# Nanobody substitutions at the surface of an HTH cro/C1-type domain

A phenylalanine set in a loop is the only aromatic residue of this site, which lies on an HTH cro/C1-type domain-containing protein from Eubacteriales. The rest of the site is formed mainly by helices that present aliphatic side chains, bordered by lysines and glutamates. The binder is a nanobody (VHH). All structures and effects on binding described here come from computation, and none is measured.

Target sequence: MTDSRKLKAVIIEKGFTQDQIAELIGMSSATFSYKLNNKVEFKASEILIISKVLELTTQQTMDIFFAENVENKSTKLSAST

Starting nanobody: QVQLQESGGGLVQAGGSLRLSCAASGSGFTLILMGWYRQAPGKEREFVATIVGEDLLNYADSVKGRFTISRDNAKNTVYLQMNSLKPEDTAVYYCAVLIRDLLVGGRRRIYWGQGTQVTVSS

A model of the two together, with the target as the first chain:
Amino acid sequence: MTDSRKLKAVIIEKGFTQDQIAELIGMSSATFSYKLNNKVEFKASEILIISKVLELTTQQTMDIFFAENVENKSTKLSAST
Amino acid sequence: QVQLQESGGGLVQAGGSLRLSCAASGSGFTLILMGWYRQAPGKEREFVATIVGEDLLNYADSVKGRFTISRDNAKNTVYLQMNSLKPEDTAVYYCAVLIRDLLVGGRRRIYWGQGTQVTVSS
Repeated sequence: MTDSRKLKAVIIEKGFTQDQIAELIGMSSATFSYKLNNKVEFKASEILIISKVLELTTQQTMDIFFAENVENKSTKLSAST
Repeated sequence: QVQLQESGGGLVQAGGSLRLSCAASGSGFTLILMGWYRQAPGKEREFVATIVGEDLLNYADSVKGRFTISRDNAKNTVYLQMNSLKPEDTAVYYCAVLIRDLLVGGRRRIYWGQGTQVTVSS
């Protein structure tokens, strides 16, 4: 599951548009939008390319492309403090 | 600043081969991605091949098995070996690089070459 808001935010933060990223990685803007909005999953190879292009940390990659546990992290942090 | 020097285009018969090269010169940056893109008359620019880092390769379906991207890290040069060329491969081929600027300002920048014409006659 892709965290669409985080991915959009990182693209902007790094100084790109969605269309620029799509073009660089060889994906149509329509396909990129589809995958960004969870209509179709990113392939593992695409996650690797995007992560390297955006220079994501391992944690950012997990938070963006494997977003199922964001709630658990917040709960764990609160419980620990 | 990054400066790109493209070479290797030309006229070739169908079934022939060409090798494109693109050298990125300058200092104060890290290369994130180097790639080749092409634009045929009346069409939008399309992806051909990229190399991300040293070993993450990606190809358009239309060129898989015929084109090979490679990189010479010592020269900051990317190559595109084009075999079994078809008239449909006729286009202006552009080199592009994505850099991280190690100096202040625009941290990530995309630079495009001026393009080199590849013409494949039938």

Residues are numbered sequentially along each chain, without an antibody numbering scheme. Each candidate carries one substitution in the nanobody and is compared with the template, the best design up to that point.

## The CDR loops across the helical face

The first candidate, V52->I, enlarges a CDR2 valine that rests against target K52. It ranks about level with the template and is not kept. Isoleucine touches the same lysine, while the hydrogen bond from binder N58 to the backbone of target I25 disappears. The extra carbon seems to find no useful new surface.

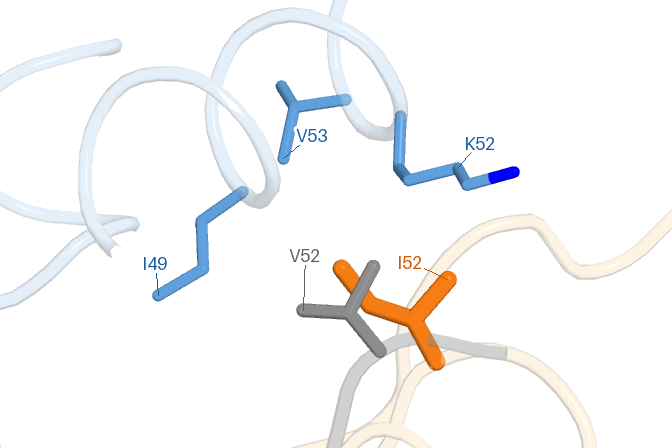
Close-up of V52->I, with the old side chain in gray, the new one in orange and target I49, K52 and V53 in blue. The close-ups each come from a single predicted structure, whose polar contacts are dashed; the description keeps to bonds found in a majority of the models.

In CDR3, R100->Y replaces an arginine that lies against target E55 and forms a salt bridge with it. Binding is predicted to weaken sharply. The model cannot place the complex reliably, so no new contacts can be described, but a neutral tyrosine would forfeit the charge pairing.

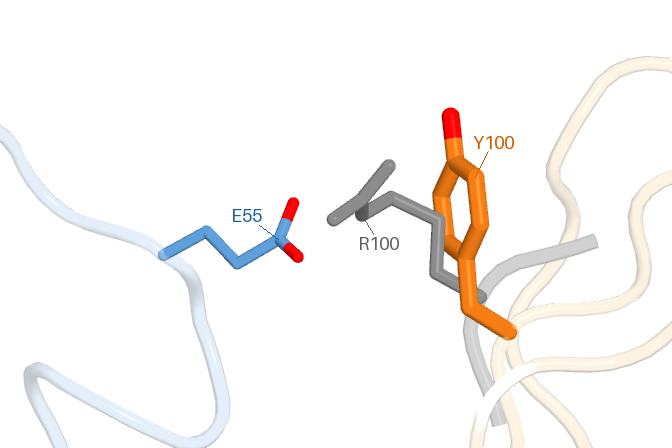
The R100->Y substitution beside target E55.

T50->R puts a long, charged side chain in place of a CDR2 threonine that only grazes target L24. This candidate ranks worse. The arginine hydrogen-bonds to the target backbone at L24 and I25 and contacts target I25 and I49. However, binder L33 loses target L24, binder F47 loses target I25, and the N58 hydrogen bond breaks. Arginine probably makes its contacts by crowding out those of its neighbors.

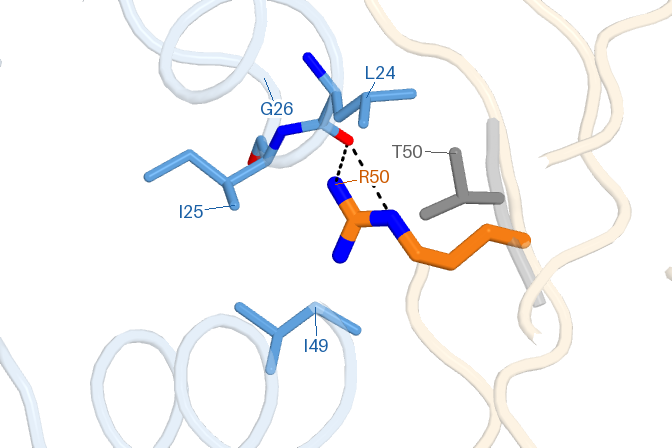
T50->R with target L24, I25, G26 and I49.

I32->Y alters a CDR1 isoleucine that sits against target V53 and E55. By the model, the candidate is far less likely to bind. No dependable arrangement of the two proteins emerges, perhaps because the ring is too large for the space.

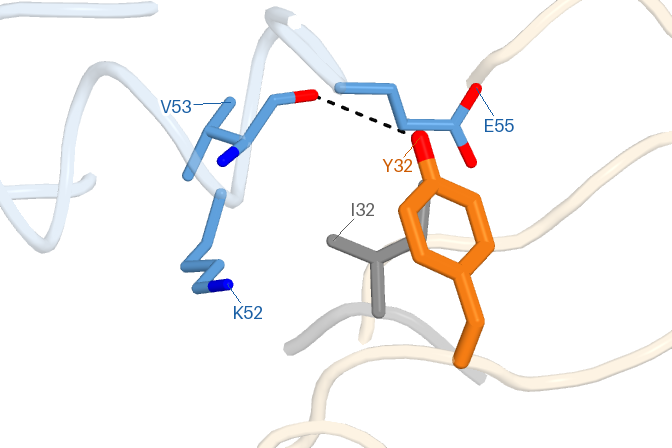
I32->Y near target K52, V53 and E55.

R100->W exchanges the arginine paired with target E55 for tryptophan. The change is predicted to destabilize the complex severely. As with tyrosine, the binding geometry is uncertain, and a bulky, neutral ring appears to be a poor partner for the carboxylate.

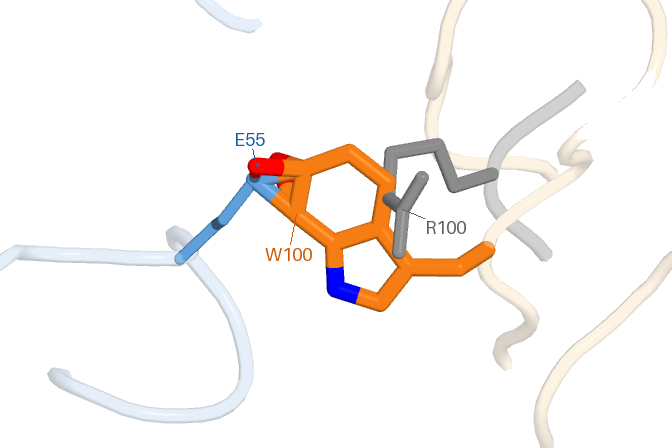
R100->W alongside target E55.

L56->I shifts the branch point of a CDR2 leucine that contacts target L48, I49 and K52. Predicted binding is essentially unchanged, and the template stands. Isoleucine reaches the same residues, which suggests that this patch accepts either aliphatic shape.

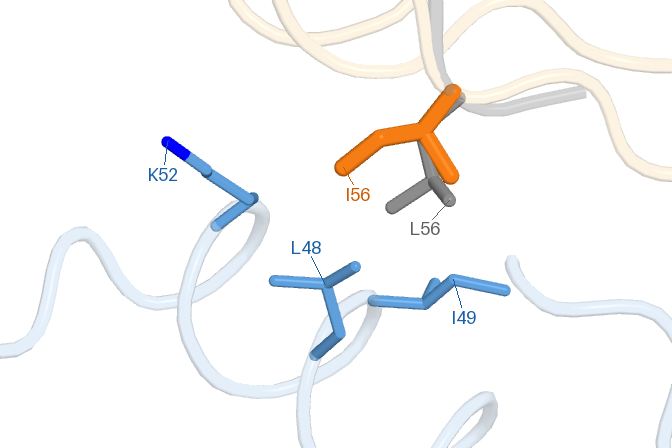
L56->I against target L48, I49 and K52.

L98->H changes a CDR3 leucine lying against target F16 and V53. The candidate ranks much worse. The model settles on no trustworthy complex. A flat, polar imidazole is probably ill suited to these nonpolar neighbors.

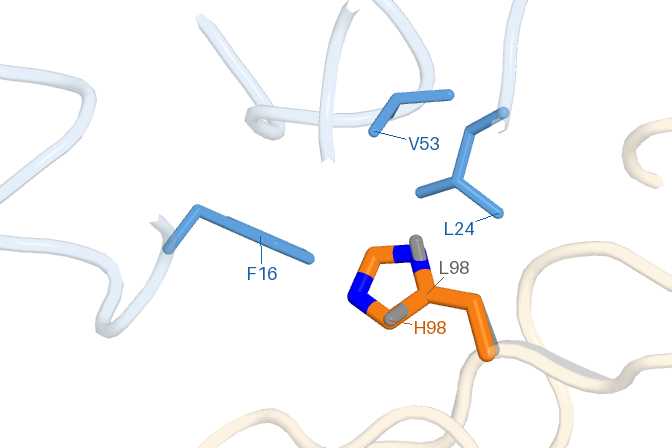
L98->H among target F16, L24 and V53.

R100->K swaps the arginine at target E55 for the other strongly basic residue. Binding is predicted to weaken. Lysine retains both the contact and the salt bridge, and binder R108 also comes to lie against E55, so the contacts alone do not explain the decline. Charge may help without being sufficient, since arginine also offers longer reach and a broader hydrogen-bonding group.

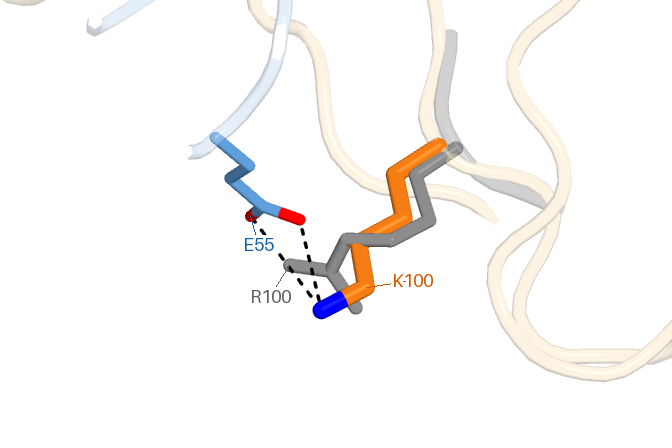
R100->K next to target E55.

## The helix end at target L24 to G26 and its surroundings

N58->K lengthens a CDR2 residue that hydrogen-bonds to the backbone of target I25 and touches target I49. The substitution is predicted to strengthen binding, and this candidate becomes the template. Lysine keeps those contacts and adds a hydrogen bond to the backbone of target G26, while binder L98 gains contact with target L24. The end of a helix typically exposes carbonyl oxygens, which a positive amino group is likely to complement well.

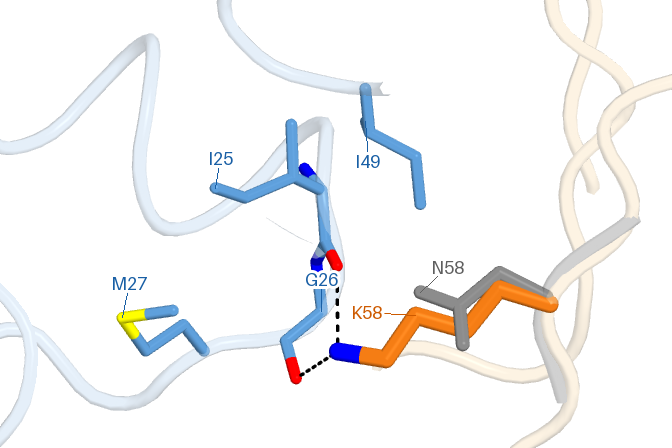
N58->K with target I25, G26, M27 and I49.

K58->E reverses the charge of that lysine, which bonds to the target backbone at I25 and G26 and contacts target I49. The complex is predicted to be strongly destabilized. Only the I49 contact survives. Unlike asparagine or lysine, a charged glutamate cannot donate hydrogen bonds to carbonyls, which probably accounts for the loss.

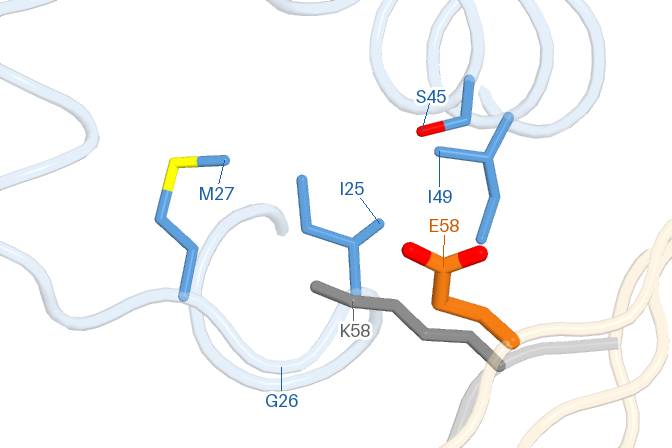
K58->E with target I25, G26, M27, S45 and I49.

I32->L replaces the CDR1 isoleucine at target V53 and E55 with its isomer. The model finds this candidate less likely to bind. Leucine touches the same residues, but binder K58 loses its backbone hydrogen bonds and binder L98 parts from target L24. The altered branching may shift how the whole nanobody sits.

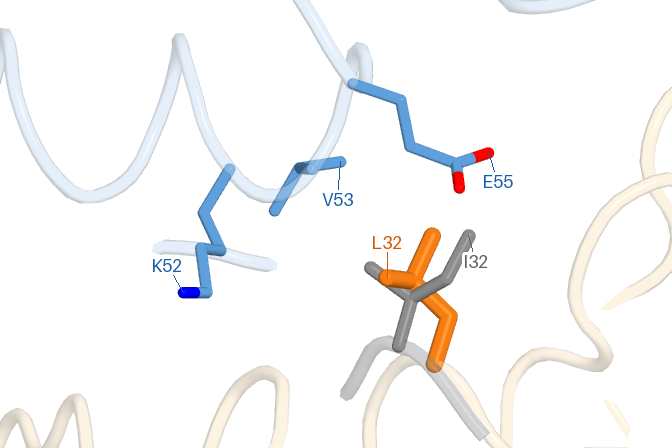
I32->L beside target K52, V53 and E55.

L33->Y introduces a ring where a CDR1 leucine meets target L24. It ranks far worse than the template. Tyrosine keeps the contact and hydrogen-bonds to the L24 backbone, but its surroundings rearrange. Binder Y37 shifts its side-chain contact from target L24 to E23 and bonds to the E23 backbone, binder F47 leaves target I25, and binder K58 touches I25 without bonding to it. The added bulk seems to disrupt more than the new bonds repay.

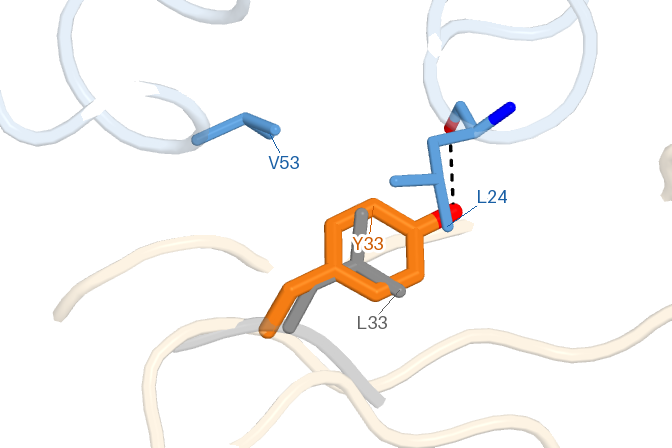
L33->Y near target L24 and V53.

## The nonpolar patch from target F16 to I25 and its rim

R108->Q removes the charge from a CDR3 arginine that contacts target K14 and F16 and forms a salt bridge with target E55, with its own charge close to that of K14. The change is predicted to stabilize the complex and is carried forward alongside K58. Glutamine hydrogen-bonds to target K14 and the backbone of target V53, and it touches K14, F16 and E55. Elsewhere, binder Y37 gains contact with target E23 and binder L98 loses target L24. Turning a likely repulsion into a hydrogen bond appears to outweigh the lost salt bridge, perhaps because binder R100 still pairs with E55.

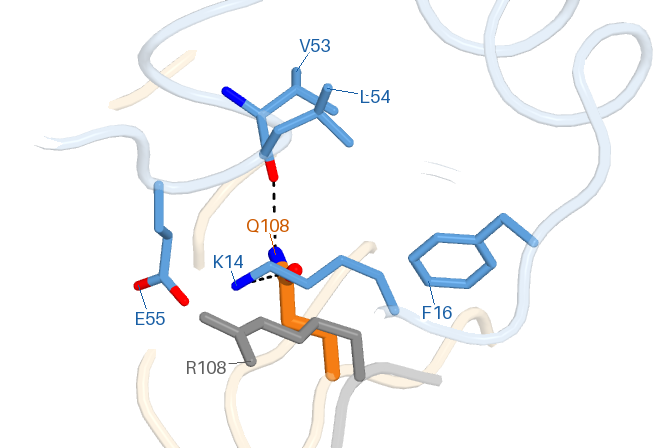
R108->Q with target K14, F16, V53, L54 and E55.

L98->Y places tyrosine at the leucine that contacts target F16 and V53. Predicted binding weakens greatly. The ring keeps both contacts and reaches target L24, but binder K58 loses its backbone hydrogen bonds, now merely touching target I25 and I49. Binder Q108 also trades its bond to target K14 for one to E55. The ring may wedge the surfaces out of register.

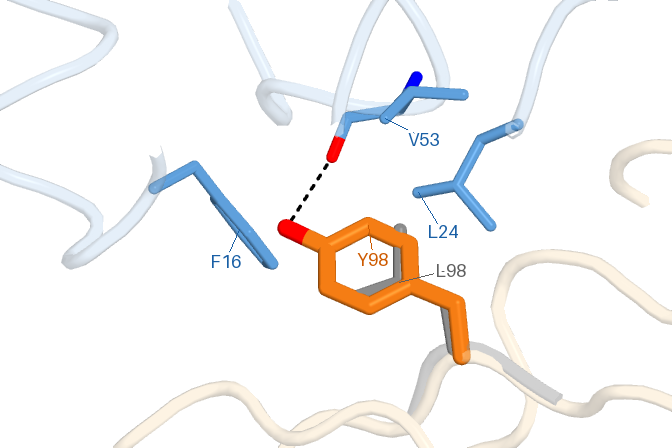
L98->Y among target F16, L24 and V53.

L98->F tests a wholly nonpolar ring in place of the same leucine at target F16 and V53. This candidate is much less likely to bind, by the model. Phenylalanine adds target L24 to those contacts, binder L33 gains target V53, and binder Q108 bonds to target E55. These gains do not explain the result. Taken with histidine and tyrosine, it suggests that ring shape is a problem here regardless of polarity.

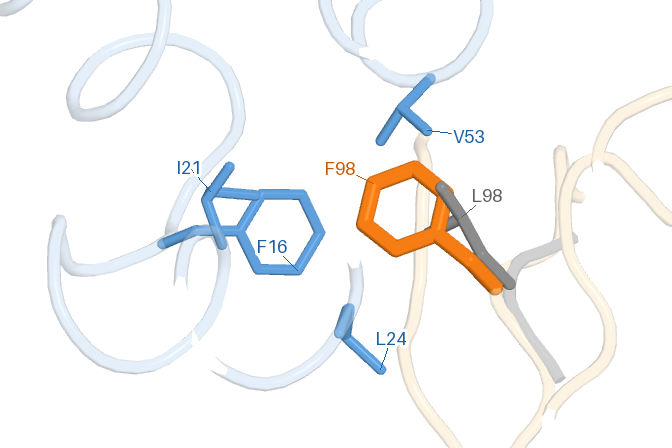
L98->F with target F16, I21, L24 and V53.

I32->P substitutes proline for the isoleucine against target V53 and E55. A large loss of stability is predicted for the complex. Proline holds no consistent contact with the target. Although binder V52 picks up target I49, the bonds from binder K58 to target I25 and from binder Q108 to target K14 are lost, as is the Y37 contact with target E23. Proline probably lacks the necessary reach and may also distort CDR1.

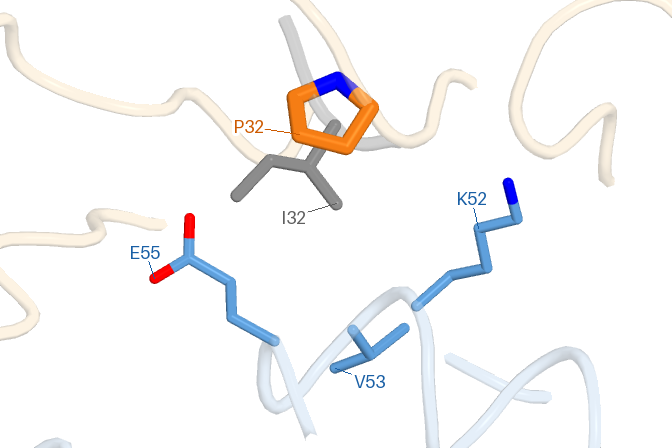
I32->P near target K52, V53 and E55.

T50->I makes the CDR2 threonine that skims target L24 larger and nonpolar. The candidate ranks better and becomes the template, retaining K58 and Q108. Isoleucine settles against target I25, while the contacts of binder Y37 with target E23 and of binder Q108 with target E55 lapse. It preserves the branching of threonine and likely fills a small hydrophobic gap without the crowding seen with arginine.

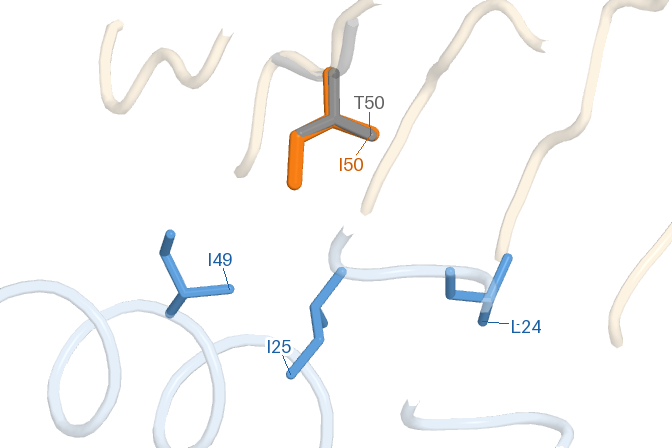
T50->I against target L24, I25 and I49.

R109->K shortens a CDR3 arginine that has only marginal contact with target F16. The ranking hardly moves, and arginine stays. Lysine is just as peripheral, so this side chain probably contributes little to the interface.

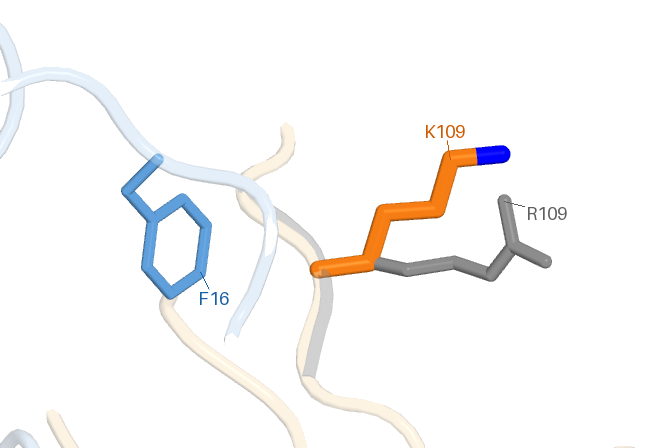
R109->K near target F16.

L98->M gives an unbranched side chain to the leucine that, in the current template, contacts target F16, L24 and V53. No appreciable change in binding is predicted, and leucine is retained. Methionine keeps F16 and V53 but not L24, while binder V52 gains target V53 and binder Q108 regains target E55. A flexible, nonpolar chain apparently adapts to a space that the rings do not suit.

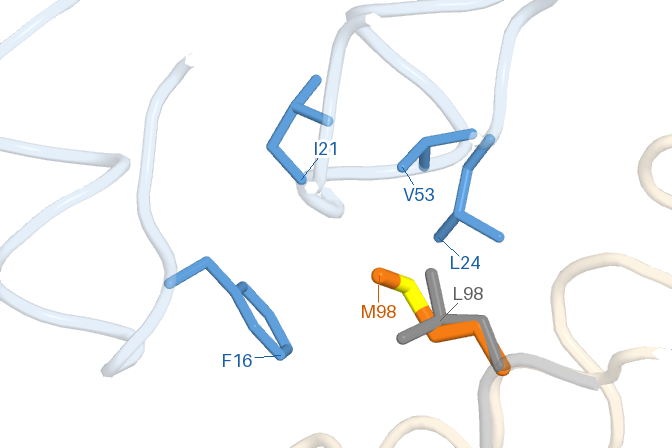
L98->M with target F16, I21, L24 and V53.

## The assembled interface

The best design overall carries T50->I/N58->K/R108->Q. It ranks far better than the starting nanobody, and its interface is modelled with confidence.

Final nanobody: QVQLQESGGGLVQAGGSLRLSCAASGSGFTLILMGWYRQAPGKEREFVAIIVGEDLLKYADSVKGRFTISRDNAKNTVYLQMNSLKPEDTAVYYCAVLIRDLLVGGRQRIYWGQGTQVTVSS

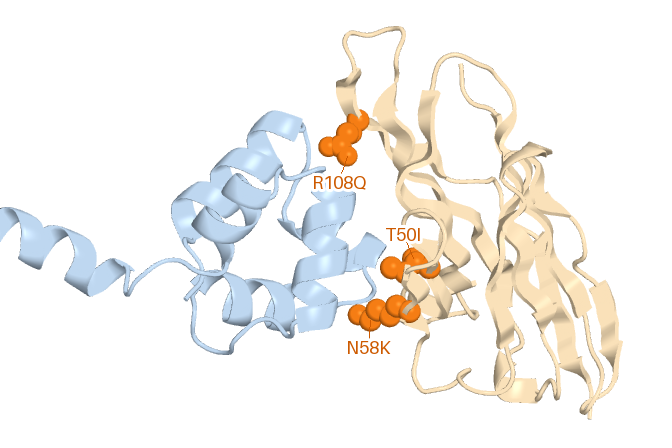
The whole final complex, with the target in pale blue, the binder in pale orange and the side chains that differ from the start as orange spheres.

The predictions favor moderately sized, nonaromatic side chains at the tested positions facing target F16, L24, I25 and V53. On the binder, this means isoleucine at 32 and 50, leucine at 33, and leucine or methionine at 98. Position 32 is especially selective, as even leucine ranks worse. Binder positions 52 and 56, facing the helix that bears target K52, tolerate isoleucine, and position 109 accepts either arginine or lysine. Binder Y37, R45, F47, I110 and W112 complete the modelled interface along target F16 to G26, although their importance is untested.

At the polar rim, the predictions favor lysine at binder position 58 for the backbone of target I25 and G26, arginine at 100 for target E55, and neutral glutamine at 108 beside target K14. They disfavor aromatic rings at binder positions 32, 33, 98 and 100, proline at 32, arginine at 50, glutamate at 58 and a positive charge close to target K14. Extra contacts alone are a poor guide, since several larger side chains gain them and still weaken predicted binding.